The target is a heme-binding protein from Hyphomicrobiales.

Target sequence: MSELTLDKAQKILTDTLADARTKGFKPMAVAVLDARGALVSFAAEDGSSAARWKVALGKAQGTIALGIGSRKIGTMAVERPHFIGALNHLVAEGIVPVAGGVLIKDAQGKIIGAVGVSGDTSDNDELMAVEAIKAAGFTADGG

Starting minibinder: SMTAEQRLLAIVDKGLTPDVAREAYEFVKDHRAEFHPDAADIVSGIDALYAGLPKFSEKEVAFWLGVIRRRLRNLQ

Backbone model:
């Protein structure tokens, strides 16, 4: 079913937050989902706003539901807004169309989960997720 | 016997084309009550894909069907 273990999800979570602290980014919320879109691990740093967890979760949920990183979802929303709007019928949780939702892929390119990050700029959110996924031994795809 | 979800997956596995989208819609229309509630978004997605066929490109249809196929496989 899922190839993303709790141990790996927790490592991704911990590394995301530690790296963000090293870089001095704003407080972050991080959600890690498995291939089914089920929440495996979550954390929000002290000082993150109440809305951050919803945005982080939404980035991950849209990413796993559509099978593409949220940066690409954002590009689609600009280029083909009628198409992305129609895709909401397929994604009941809604779509957050900005960077910071990143697919976790195994060595064969199979999607095994997604990470959603919110707290700093969308680019910095994405970078933290990408680096943590790679450090866990997986391929990252932010779109 | 196959579930409605398995039968729909078999249709989508034929290809990611507008013709397959039409076939998938006809199947969903005829078997709507047979789908598990966990597939509600997939059923809604087939309805919306069919409604959008006049305005979607072949690449957009293929992307949409690809999402449906992956989600159907994850229900198995």
């Amino acid at each position: 079913m899922s190839e993303l273990t709790l141990d790996k999800a927790q490592k991704i979570l911990t590394d995301t937050l530690a790296d963000a602290r090293t870089k001095g980014f704003k407080p972050m919320a991080v959600a890690v989902l498995d291939a089914r879109g089920a929440l495996v691990s979550f954390a929000a740093e002290d000082g993150s706003s109440a809305a951050r967890w919803k945005v982080a979760l939404g980035k991950a949920q849209g990413t796993i539901a559509l099978g593409i990183g949220s940066r690409k979802i954002g590009t689609m929303a600009v280029e083909r807004p009628h198409f992305i709007g129609a895709l909401n019928h397929l994604v009941a949780e809604g779509i957050v169309p900005v960077a910071g939702g990143v697919l976790i892929k195994d060595a064969q390119g199979k999607i095994i989960g997604a990470v959603g990050v919110s707290g700093d700029t969308s680019d910095n959110d994405e970078l933290m997720a990408v680096e943590a996924i790679k450090a866990a031994g997986f391929t990252a795809d932010g779109g | 016997s196959m579930t409605a979800e398995q039968r729909l997956l078999a249709i989508v596995d034929k290809g990611l084309t507008p013709d397959v989208a039409r076939e998938a819609y006809e199947f969903v229309k005829d078997h709507r009550a047979e789908f598990h509630p966990d597939a509600a978004d997939i059923v809604s997605g087939i309805d919306a894909l069919y409604a959008g066929l006049p305005k979607f490109s072949e690449k957009e249809v293929a992307f949409w069907l690809g999402v449906i196929r992956r989600r159907l496989r994850n229900l198995q």

Every structure and every effect on binding here is a computer prediction, not a measurement.

Our first variant, D41S in binder helix 3, is expected to enhance affinity. Asp41 rests against the target's Leu90 and Ala92 and hydrogen-bonds to the Ala92 backbone, but it also brings a negative charge close to target Glu93. Serine only grazes His89 and Leu90, so relief from repulsion plausibly outweighs the lost contacts. This becomes the incumbent, the design we build on and compare against.

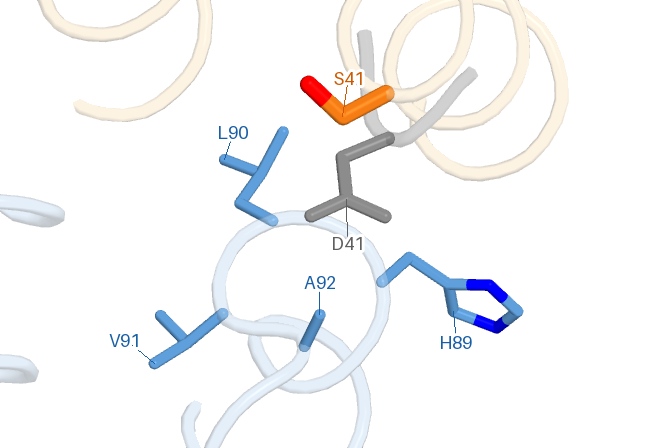
D41S near target His89, Leu90 and Ala92, with the old side chain gray, the new one orange and target residues blue. Here and below, any dashes link polar atoms that lie close in one sampled model; the description keeps to bonds found in a majority of the models.

W64F, in helix 4, is favored by the calculation. Both rings lie against the target's hydrophobic patch of Phe83, Ala86, Leu87 and Leu90. The smaller one may let helix 3 settle closer, since binder Ala48 now reaches target Ala86, although helix 4 gives up some contacts elsewhere. Phe64 joins Ser41 in the incumbent.

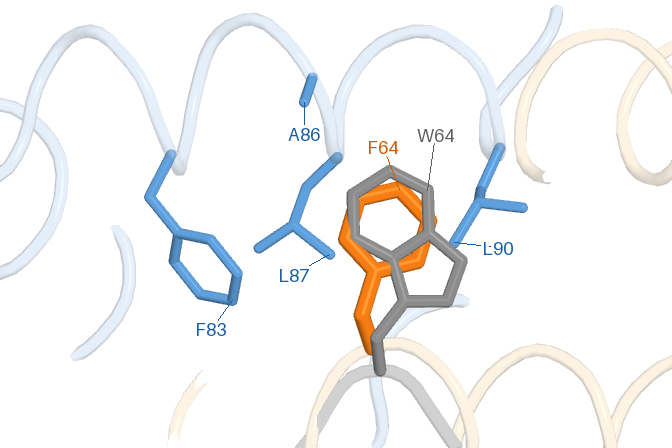
W64F with target Phe83, Ala86, Leu87 and Leu90.

In the loop between these helices, F56Y gives a far poorer predicted binder. Phe56 nestles against target His82, Phe83 and Ala86, and tyrosine loses Ala86. Perhaps the site has no room or polar partner for the added hydroxyl. We keep phenylalanine.

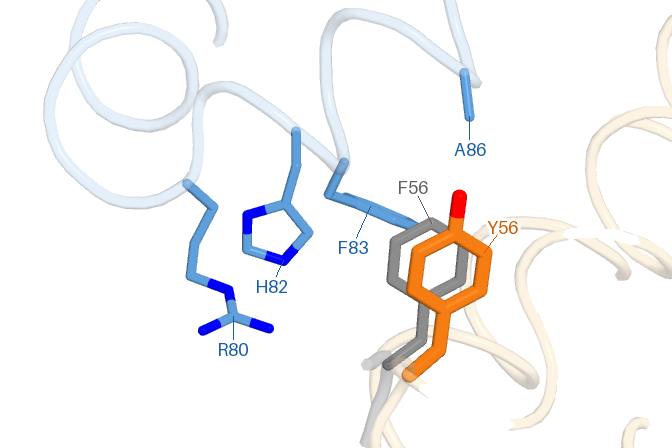
F56Y with target His82, Phe83 and Ala86.

K55R, at the end of helix 3, leaves predicted affinity about the same. Either residue hydrogen-bonds to target Arg80 through its own backbone, which probably makes the side chain secondary. The incumbent stands.

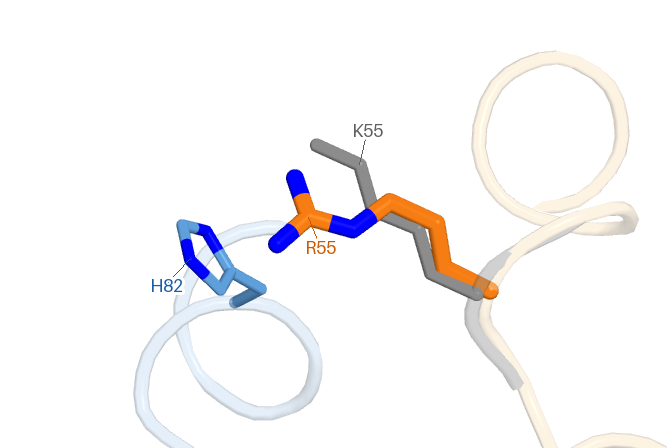
K55R beside target His82.

Back in helix 4, F64I is expected to reduce affinity sharply. Phenylalanine spans the target patch from Phe83 to Leu90, while isoleucine holds only Phe83. Being hydrophobic is apparently not enough without the reach and flat face of a ring, so Phe64 stays.

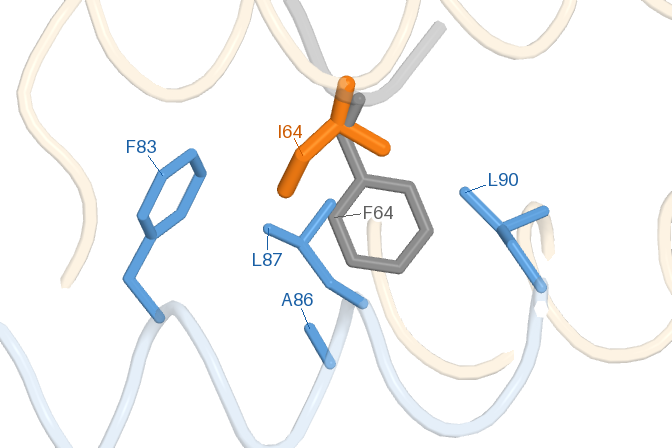
F64I with target Phe83, Ala86, Leu87 and Leu90.

The calculation is indifferent to I42L in helix 3. Both isomers merely brush target Leu90, so reshaping this side chain seems to offer little. The replacement is not kept.

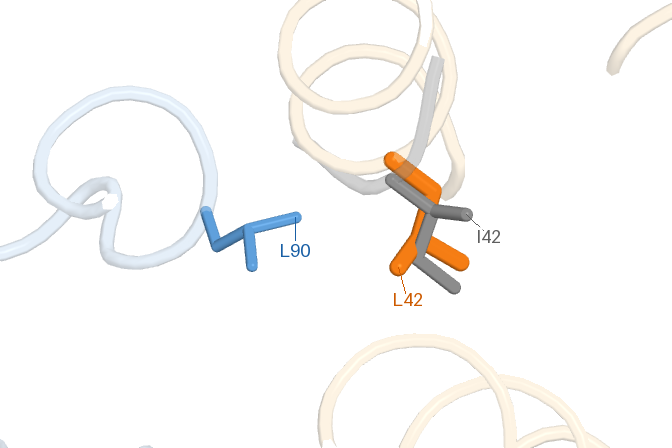
I42L beside target Leu90.

R70L, in helix 4, is expected to hurt. Arginine hydrogen-bonds to the backbone of target Ile64 and Ala65, whereas leucine only skims those residues. The cost could come from losing the bonds, or from placing a greasy group beside polar backbone atoms. The incumbent retains Arg70.

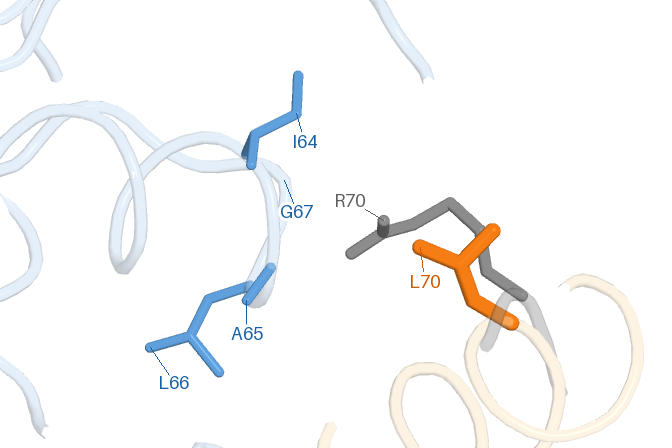
R70L with target Ile64, Ala65, Leu66 and Gly67.

Further along that helix, R73E makes no real difference to the prediction. Neither residue has a lasting contact with the target, which likely explains why even a charge reversal goes unnoticed. We leave Arg73 in place.

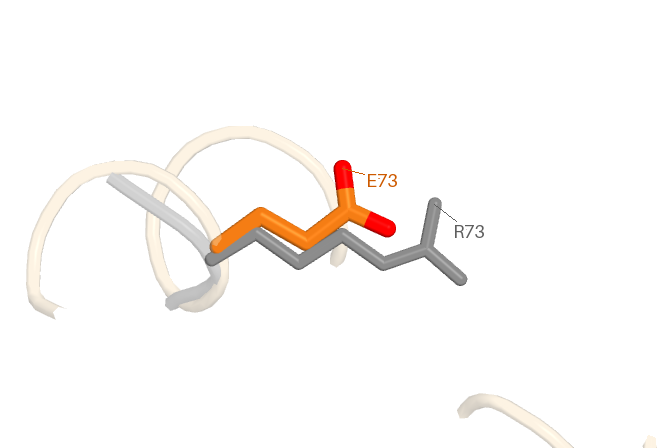
R73E, with no target residue close enough to draw.

The loop replacement F56R is strongly disfavored by the calculation. Arginine loses target His82 and makes only glancing contact with Phe83 and Ala86. A flexible, charged chain appears to be a poor substitute for a ring on this largely nonpolar surface, and the variant is dropped.

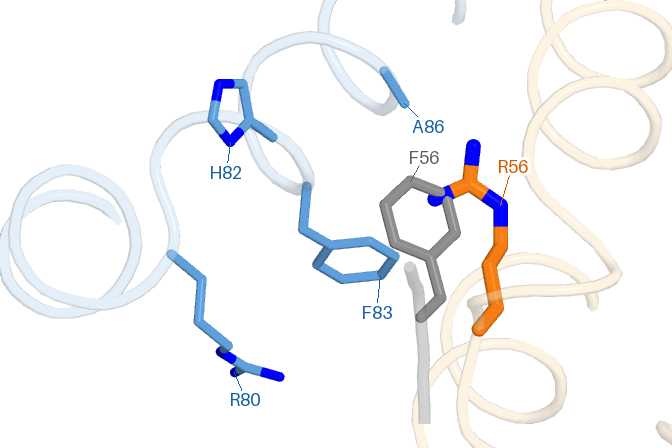
F56R with target Arg80, His82, Phe83 and Ala86.

With V67N in helix 4, predicted binding is essentially unchanged. Valine touches target Leu66 and Leu90, and asparagine keeps only Leu66. Meanwhile binder Phe63 gains Leu66, and Ser41 takes over from Arg71 in bonding to the target's Leu90 backbone. These shifts may offset the loss, but Val67 remains.

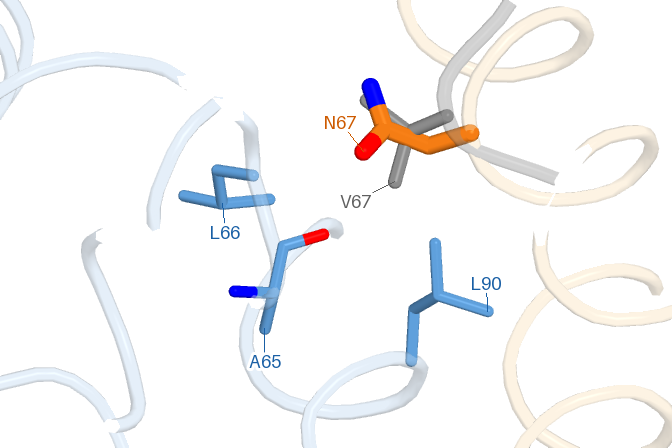
V67N with target Ala65, Leu66 and Leu90.

A48L, in helix 3, is expected to hurt considerably. Leucine meets target Ala86 and His89 just as alanine does, but binder Ser44 loses its hydrogen bond to His89, and binder Phe56 loses Ala86. The extra bulk probably wedges the surfaces apart. We stay with alanine.

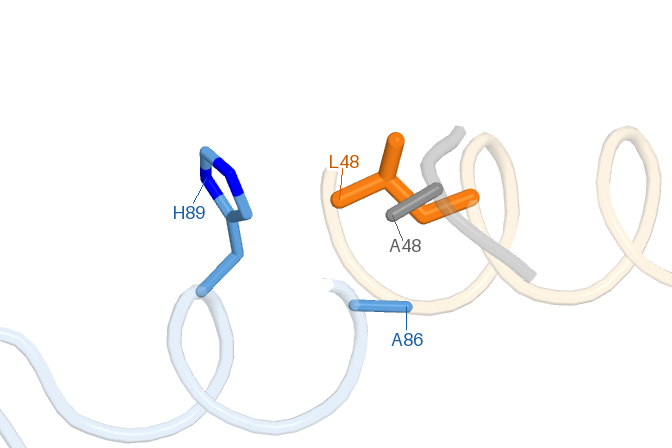
A48L with target Ala86 and His89.

I68T, in the binder's helix 4, yields a better predicted binder. Isoleucine leans on target Leu90, while the smaller threonine hardly reaches it, so direct contact does not explain the gain. The helices may instead seat differently: binder Ser41 trades its nonpolar contact with Leu90 for a bond to that residue's backbone and reaches target Ala92, while binder Phe63 picks up target Leu66. Arg70 loses its bond to target Ile64. Thr68 enters the incumbent.

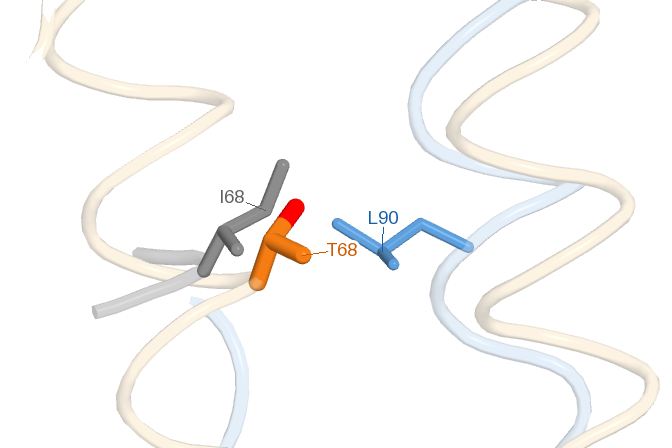
I68T beside target Leu90.

S44A, in helix 3, comes out level with this new incumbent. Serine's hydrogen bond to target His89 gives way to a faint touch, suggesting that the bond adds little, perhaps because water competes for it. The variant is set aside.

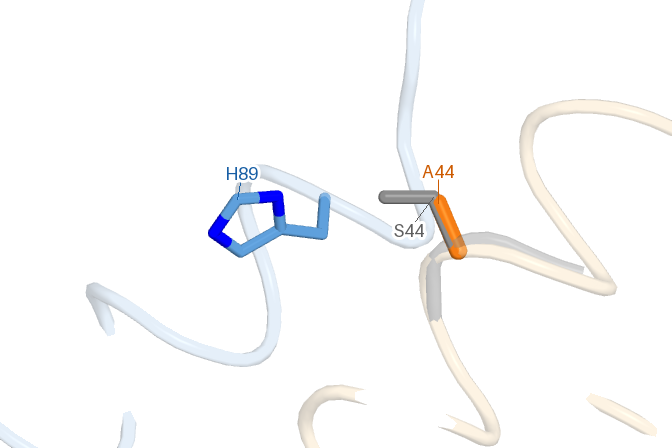
S44A beside target His89.

In the loop, F56E is expected to reduce affinity greatly. Phenylalanine sits against target His82, Phe83 and Ala86, but with glutamate the binder cannot be placed reliably, so we have no new contacts to read. A charge presumably suits this surface poorly, and Phe56 is retained.

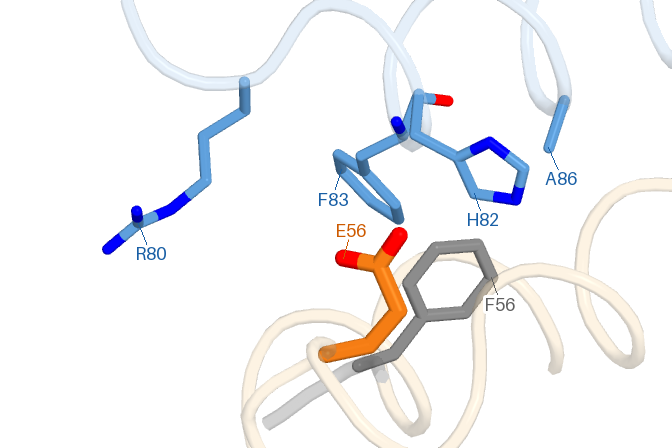
F56E with target Arg80, His82, Phe83 and Ala86.

S44Q, in helix 3, is neutral in the calculation. The longer glutamine loses the hydrogen bond and only grazes target His89. As with alanine, the bond looks dispensable, and the incumbent is unchanged.

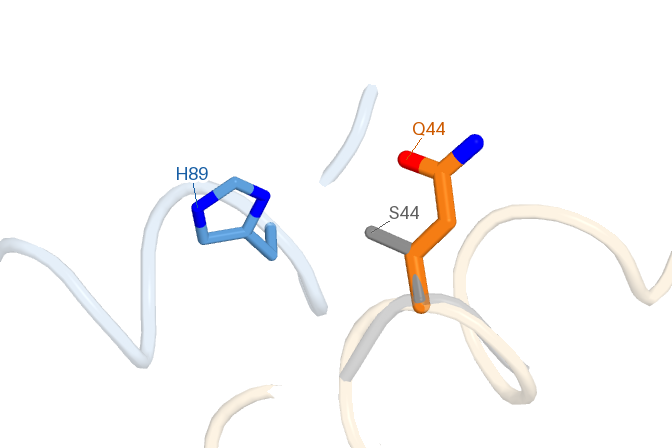
S44Q beside target His89.

Returning to helix 4, R70E is expected neither to help nor to hurt. The incumbent's Arg70 bonds to the backbone of target Ala65, and glutamate makes no persistent contact. That bond seems to be worth little, though we keep arginine.

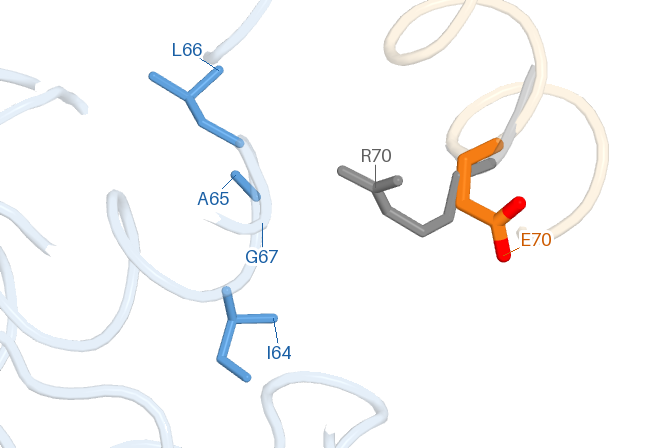
R70E with target Ile64, Ala65, Leu66 and Gly67.

One turn earlier, V67L gives a comparable predicted binder. Leucine preserves valine's contacts with target Leu66 and Leu90, while binder Arg71 gains target Val91 and binder Ser41 loses target Ala92. The position appears to accept extra bulk without profiting from it, so valine stays.

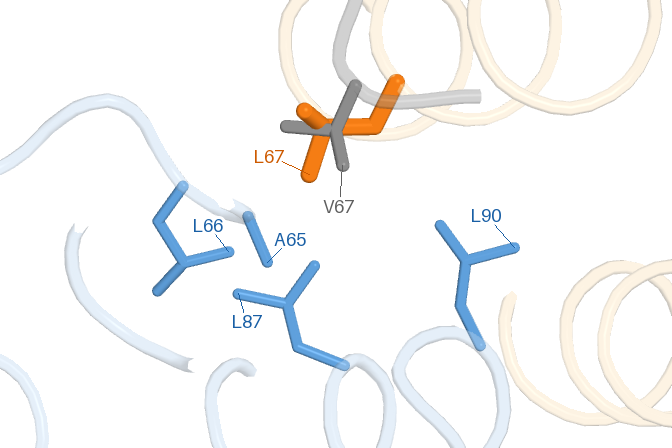
V67L with target Leu66, Leu87 and Leu90.

R70A, in the same helix, has little effect on computed affinity and is not adopted. Alanine gives up the bond to target Ala65 and forms nothing lasting in its place. Since glutamate is tolerated too, the earlier leucine penalty may reflect leucine itself, or the earlier incumbent, in which Arg70 also bonds to target Ile64.

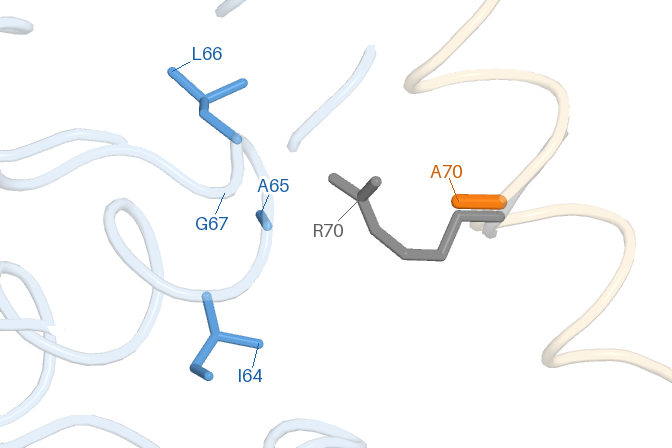
R70A with target Ile64, Ala65, Leu66 and Gly67.

The best design overall carries D41S, W64F and I68T. It is a far better predicted binder than the start, and its interface is modelled with confidence.

Final sequence: SMTAEQRLLAIVDKGLTPDVAREAYEFVKDHRAEFHPDAASIVSGIDALYAGLPKFSEKEVAFFLGVTRRRLRNLQ

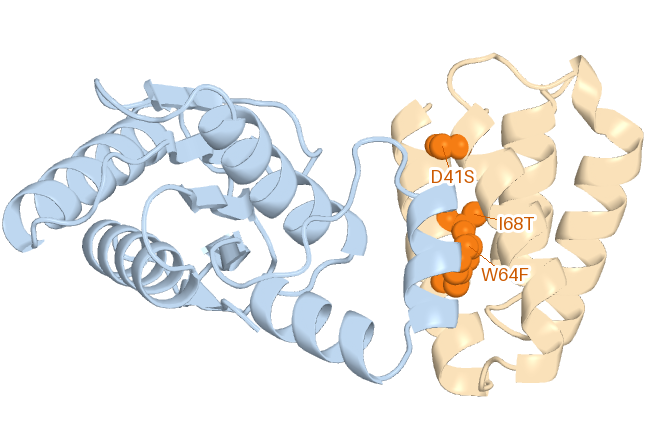
The final complex, with the target pale blue, the binder pale orange and the side chains changed by D41S, W64F and I68T as orange spheres.

So what does this target want? The predictions favor phenylalanine at binder positions 56 and 64, covering the target surface from His82 and Phe83 to Leu90, and a small residue at 48, facing Ala86 and His89. They also favor a small, neutral serine at 41, near target Glu93, and threonine over isoleucine at 68. In the final model, binder Phe63 adds hydrophobic contact, and binder Glu60 and Arg71 form salt bridges with target Arg80 and Glu93 respectively, though no variant tests them.

Binder positions 42, 44, 55, 67 and 73 tolerate the replacements tried, and 70 accepts alanine or glutamate in the Thr68 design. The predictions warn most strongly against a hydroxyl or a charge at 56, isoleucine in place of the ring at 64, and bulk at 48, and less strongly against leucine at 70.